The target was an N-acetyltransferase.

Target sequence: MTIQYLEGKHRFYVPGLAGEPDVAEVTFQREGDNIGIIDHIYVNPNYRGQGIAEHLFELAVEKLKQEGRKIIPVCSYAKVQFERKTHLQHLLVKE

Starting minibinder: QRLTYVEMDRLANGARNRYPYRLRRLGPDASPEIRRAAEELRRKLERFEAAAEALLADYGYAEVPPEEERRLRREVRELRAEVARLEERARRQ

In silico complex, binder last:
């Protein structure tokens, strides 16, 4: 099965097979003109180990970056990703 | 229509991450009354999240009963509204 990544207004997601529920998503919110909040990443347990969460995270970060937004990671997965990927830390909201 | 598993997980996540984040944004500058109300609401969100997660664990990918789904939808909507009202009170101070 080919993993297909689709874009929604406030998320990126992986659809299920025809008639089946979506199997993964990252959601984000926009605050004002210049902040993005990554607040949820879910991957169906049967799809773990395929890099789906990491790719969804990267899609959300790139989208928010393209919009000129700094990022607040509020879910644990996103927080860990920013800790691990030091080249993205310049995108974090600073005091 | 019925919520999918992903949508149910998203509702639980609102209570786990999105709404508590908005309450934390009220910060130390909020009055003691606002901070107390925010802590009470944070506890409601924790209880909702735990209940939603328990329901998801019980039903897995099977259908959650319609009555439970309607209750969860109503509860999260009410909690979201409470968060918004508290944010507005804080702005007016």
């Amino acid at each position: 099965m080919t993993i297909q990544y689709l874009e929604g207004k406030h998320r990126f997601y992986v659809p299920g097979l025809a008639g089946e529920p979506d199997v993964a998503e990252v959601t984000f919110q926009r605050e004002g003109d210049n902040i993005g909040i990554i607040d949820h990443i879910y991957v169906n347990p049967n799809y773990r180990g395929q890099g789906i969460a990491e790719h969804l995270f990267e899609l959300a970060v790139e989208k928010l970056k393209q919009e000129g937004r700094k990022i607040i990671p509020v879910c644990s997965y996103a927080k860990v990703q920013f800790e691990r990927k030091t080249h993205l830390q310049h995108l974090l909201v600073k005091e | 229509q019925r919520l999918t598993y992903v949508e149910m997980d998203r509702l639980a996540n609102g209570a786990r991450n999105r709404y508590p984040y908005r309450l934390r944004r009220l910060g130390p500058d909020a009055s003691p009354e606002i901070r107390r109300a925010a802590e009470e609401l944070r506890r409601k969100l924790e209880r909702f999240e735990a209940a939603a997660e328990a329901l998801l664990a019980d039903y897995g990918y099977a259908e959650v009963p319609p009555e439970e789904e309607r209750r969860l939808r109503r509860e999260v909507r009410e909690l979201r509204a409470e968060v918004a009202r508290l944010e507005e009170r804080a702005r007016r101070q």

Nothing was measured in a lab: the structures and the effect of every change were computed predictions.

Round 1 tried N17Y in the binder's first helix, and it was predicted to bind worse than the starting design, which served as the reference. Neither could be placed reliably on the target, so there were no contacts to compare.

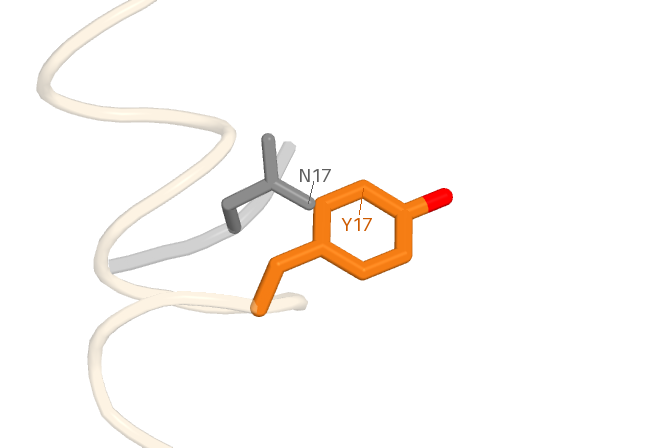
N17Y, with the old binder laid onto the new pose and no target residue near enough to draw; close-ups show old side chains in gray, new ones in orange and target residues in blue. Only one of the repeated predictions is pictured each time, with dashes for its possible hydrogen bonds; the discussion ignores those that don't recur across predictions.

In round 2, N13L, one turn earlier on that helix, was a predicted loss. Leucine removed an amide capable of hydrogen bonding, but the binding geometry was too uncertain to say whether that mattered.

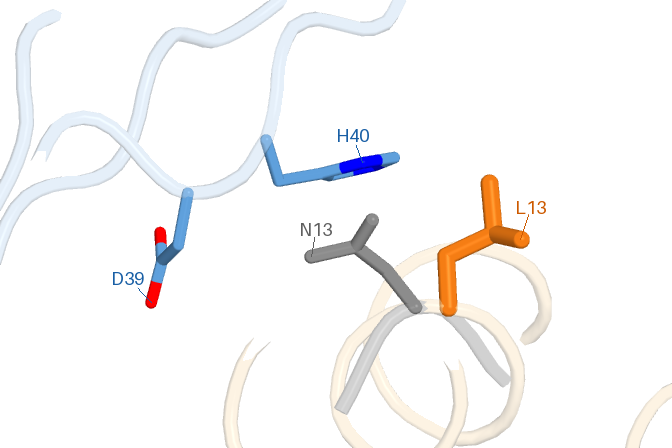
N13L beside target D39 and H40.

With N17R in round 3, predicted affinity decreased. A long, positive side chain in place of the small neutral one still left the binder's position unresolved.

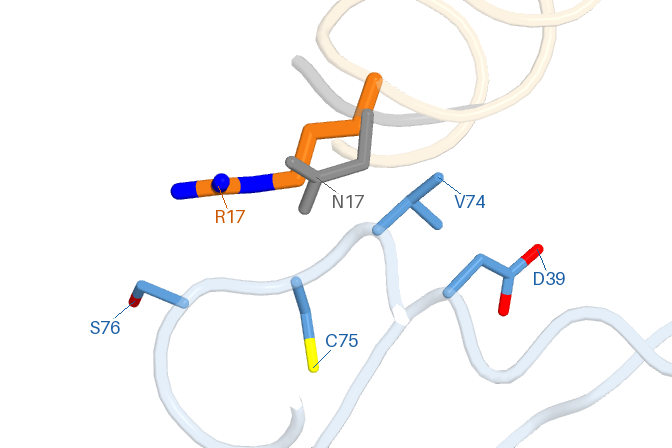
N17R with target D39, V74, C75 and S76.

Round 4's change, R18G, was expected to hurt. Glycine tends to destabilize helices, which may have counted here in the first helix, though there was no dependable model of the complex to check.

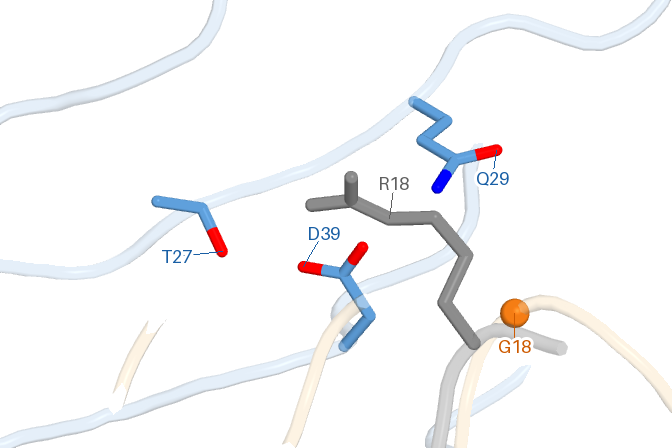
R18G near target T27, Q29 and D39.

R18K, in round 5, left predicted binding about the same. Lysine preserved the positive charge and was modelled against target Q29, but that contact brought no clear advantage, and the starting design remained the reference.

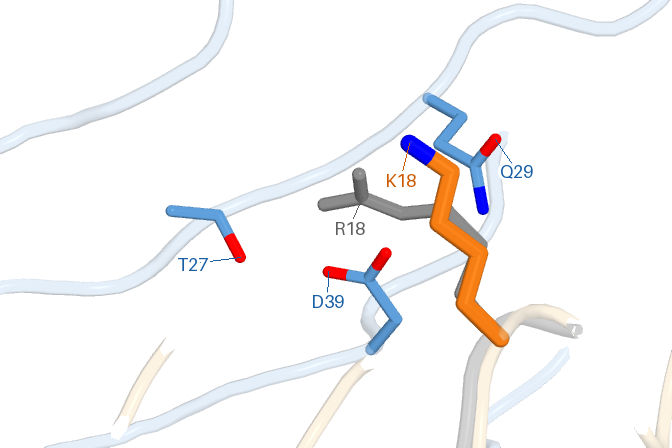
R18K near target T27, Q29 and D39.

For Y5W in round 6, the predicted effect was neutral. It enlarged the aromatic ring at the beginning of the first helix without settling how the binder sat on the target, and it was not kept.

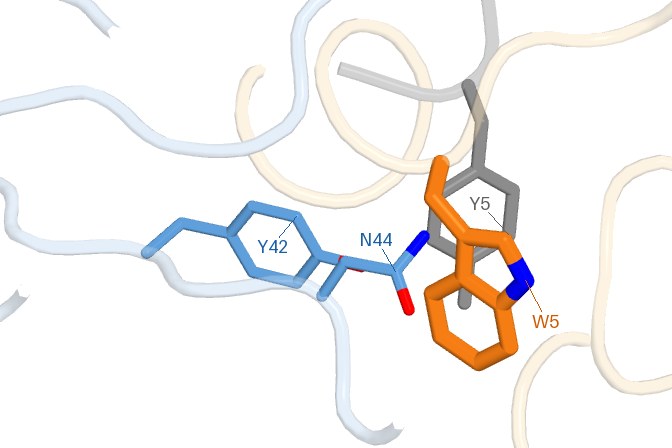
Y5W with target Y42 and N44.

Round 7 tested N17G, a predicted loss. It removed the side chain and probably loosened the helix, but with the docking still uncertain, contacts offered no explanation.

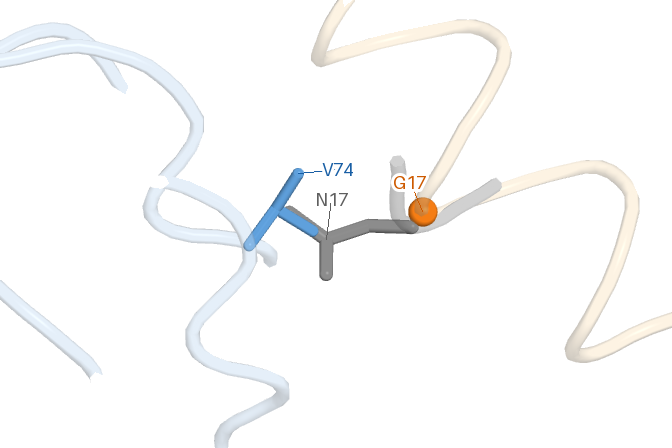
N17G and target V74, with the old binder laid onto the new pose.

In round 8, R10Y was predicted to bind worse. The first helix traded a flexible positive side chain for a neutral ring, and again no trustworthy binding mode emerged.

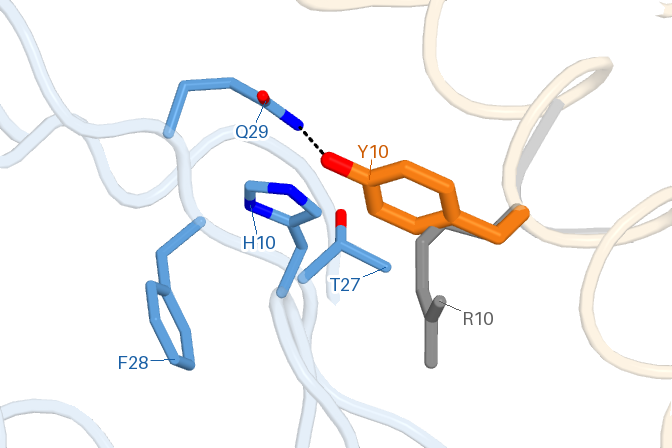
R10Y and target H10, T27, F28 and Q29, with the old binder laid onto the new pose.

Round 9 made D9H, and predicted affinity increased. Where the starting design had no settled position, this variant docked with H9, on the first helix, against target Y42. An imidazole ring plausibly made a better neighbor for tyrosine than a short, charged carboxylate did. This became the reference.

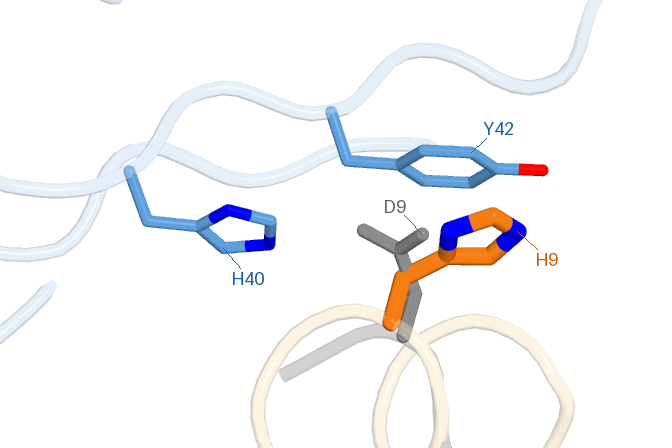
D9H beside target H40 and Y42.

R18Y, in round 10, gave a large predicted gain. The arginine had lain against target Q29 and D39, forming a salt bridge with the latter. Tyrosine kept both packing contacts and gave up the bridge. Elsewhere, binder Y21 came to rest on target E31, and binder N13 moved its hydrogen bond from the backbone of target D39 to target H40.

Since lysine had made no difference and glycine had scored worse, albeit before D9H, this site seemed to reward a broad, rigid packing surface more than a positive charge. The reference now carried D9H/R18Y.

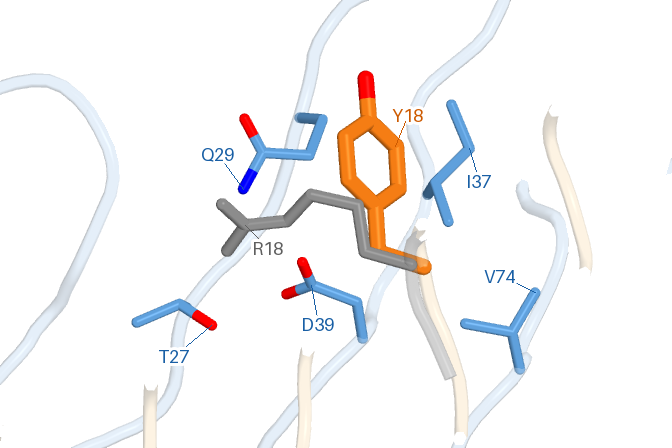
R18Y among target T27, Q29, I37, D39 and V74.

In round 11, Y61T, in a binder loop, was expected to help. The tyrosine had only grazed target Y42, and the smaller threonine only grazed target N44, while binder N13 lost its hydrogen bond to target H40. These contacts did not explain the result. The change was carried forward, making D9H/R18Y/Y61T the reference.

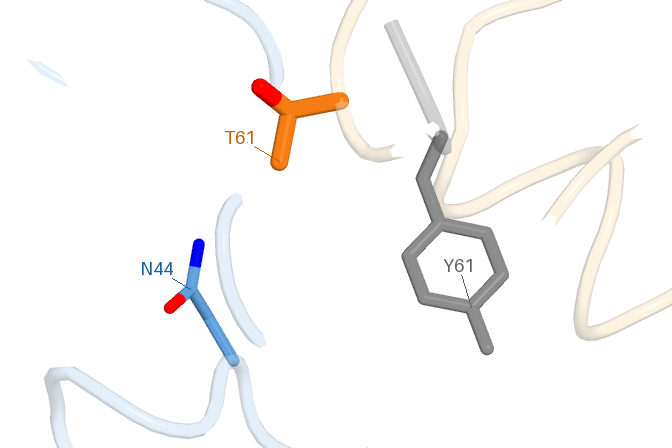
Y61T and target N44, with the old binder laid onto the new pose.

Round 12 tried Y5F, which was predicted to bind far worse. In the reference, binder Y5 nestled against target P21 and Y42 and hydrogen bonded to target N44 and the backbone of target D22. Phenylalanine, lacking only the hydroxyl, kept just the Y42 contact. The hydroxyl therefore probably tied the ring to the target's loops. Binder N13 regained its bond to target H40, which did not compensate.

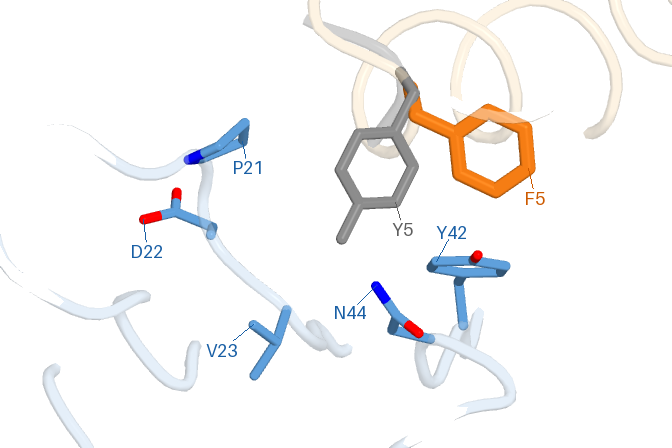
Y5F among target P21, D22, V23, Y42 and N44.

With R10E in round 13, predicted affinity decreased sharply. Binder R10 had formed a salt bridge with target E25 and stretched across target T27 and H40, despite the like charge of target R11 nearby. The glutamate variant could no longer be docked with confidence. An acid might look like a partner for target R11, but losing the bridge and facing the negative E25 likely mattered more. The earlier tyrosine could not have made that bridge either.

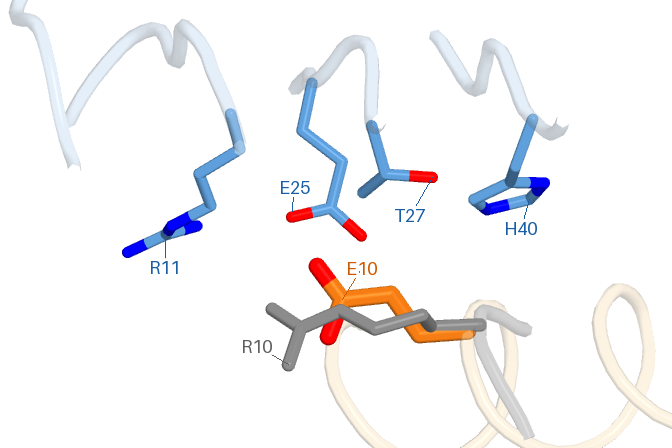
R10E and target R11, E25, T27 and H40, with the variant laid onto the earlier design's pose.

The predicted effect of Y5E in round 14 was negative. Glutamate hydrogen bonded to target Y42 and N44 and still leaned on Y42, but lost the tyrosine's contacts with target P21 and the D22 backbone. Elsewhere, binder V6 gained packing with target A24, and binder N13 and N17 gained hydrogen bonds to target H40 and the D39 backbone, respectively. The added contacts apparently could not replace the ring's reach to the target's P21 and D22 loop.

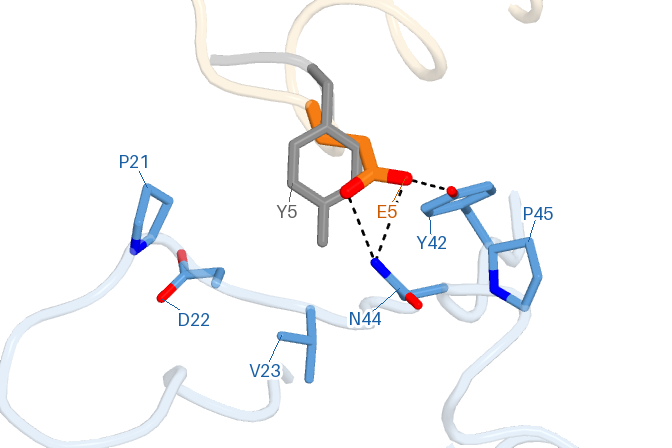
Y5E among target P21, D22, V23, Y42, N44 and P45.

Round 15's Y5I was a predicted loss. Isoleucine only brushed target Y42, with none of the tyrosine's hydrogen bonds or its contact with target P21. Binder V6 also came away from target V23, while binder N13 bonded to target H40. Phenylalanine, glutamate and isoleucine all let go of target P21 and D22, suggesting a shared cause, though the contacts did not show why phenylalanine fared worst.

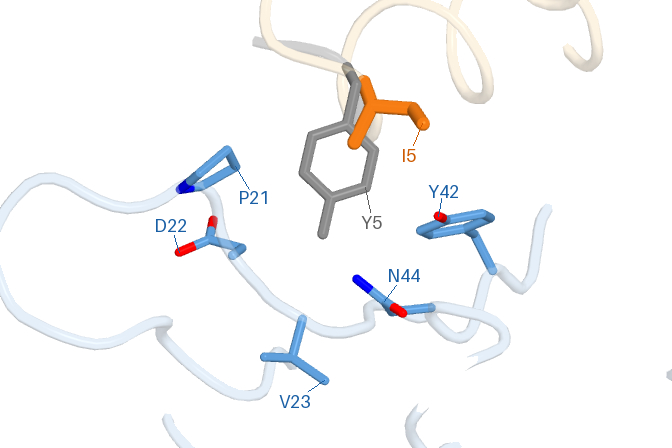
Y5I among target P21, D22, V23, Y42 and N44.

In round 16, N17H was expected to hurt badly. Binder N17 had fitted against V74 and C75 in a target loop, and with histidine the complex became uncertain. The ring may have been too bulky. Tyrosine, arginine and glycine had all been predicted losses in the starting design, which suggested a need for a compact side chain without removing it altogether.

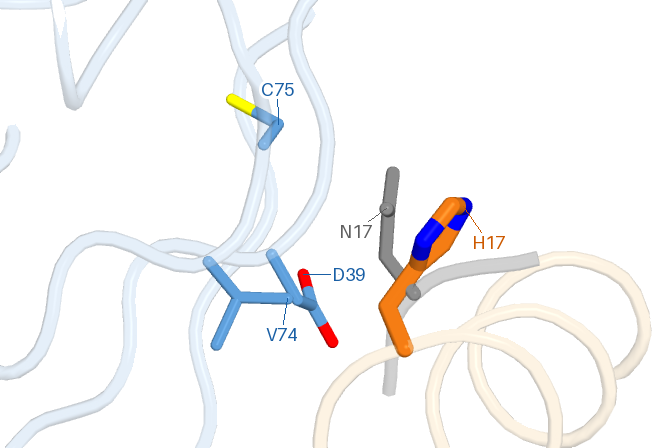
N17H with target D39, V74 and C75.

H9L, in round 17, brought a large predicted loss. Histidine had rested on target Y42, whereas leucine found no consistent partner. Binder Y5, a turn away, also lost its packing with target P21 and its hydrogen bonds to target D22 and N44. Histidine may thus have helped seat Y5 as well as touching Y42, a role that neither leucine nor the original aspartate seemed to fill.

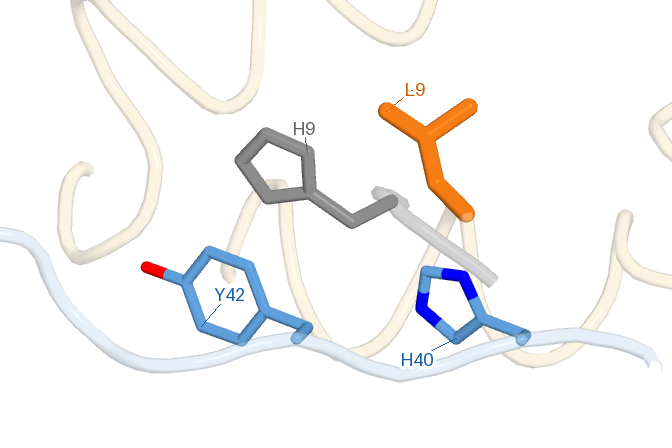
H9L beside target H40 and Y42.

Round 18 tested R25K, farther along the first helix, and predicted affinity was essentially unchanged. Lysine kept the arginine's salt bridge with target E31, and binder N13 picked up the hydrogen bond to target H40. Either positive side chain appeared adequate, and the reference kept R25.

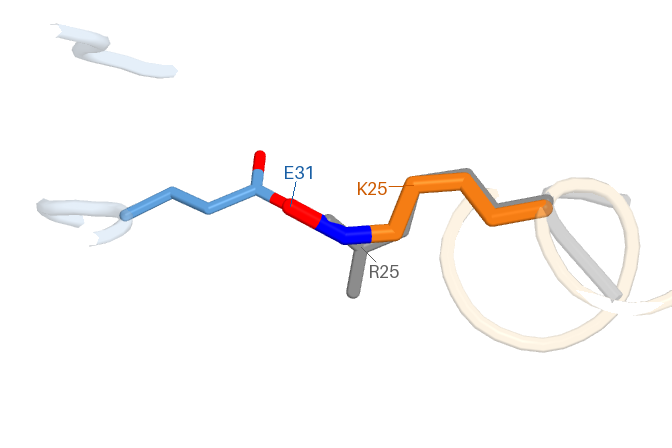
R25K with target E31.

The best design overall was D9H/R18Y/Y61T, predicted to bind far better than the start and modelled with a confident interface.

Final sequence: QRLTYVEMHRLANGARNYYPYRLRRLGPDASPEIRRAAEELRRKLERFEAAAEALLADYGTAEVPPEEERRLRREVRELRAEVARLEERARRQ

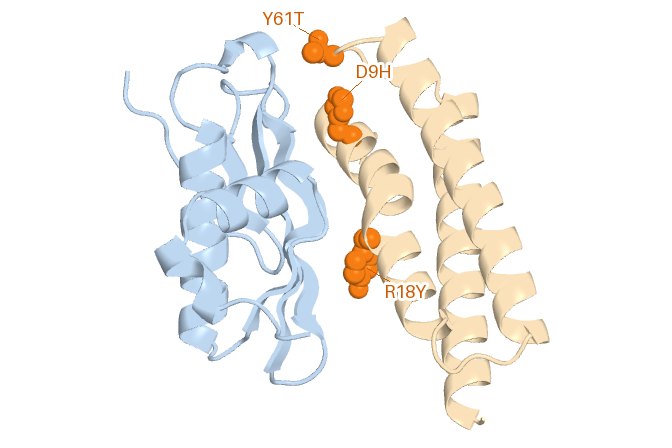
The final complex, with the target in pale blue, the binder in pale orange and the side chains changed by D9H/R18Y/Y61T as orange spheres.

For this target, the predictions favored one binder helix laid across its strands and adjoining loops. At one end, they favored tyrosine at binder position 5, with its ring on target P21 and Y42 and its hydroxyl reaching the D22 backbone and N44, together with histidine at 9 against target Y42. In the middle, they favored arginine at 10 for target E25, a compact asparagine at 17 against target V74 and C75, and tyrosine at 18, which in the final model covered target Q29, I37 and D39. Asparagine was preferred to leucine at 13, where it ended up against target H40 and bonded to the D39 backbone. At 25, arginine or lysine could pair with target E31, and at loop position 61 threonine was preferred to tyrosine for unclear reasons.

Binder T4, V6 and Y21 also lined the modelled interface but were never varied. T4 touched target P21, V6 sat among target V23, E25 and Y42, and Y21 hydrogen bonded to target E31 while covering I37, I72 and V74.

The predictions weighed most heavily against removing the hydroxyl at binder position 5, putting leucine at 9, reversing the charge at 10 and placing histidine at 17.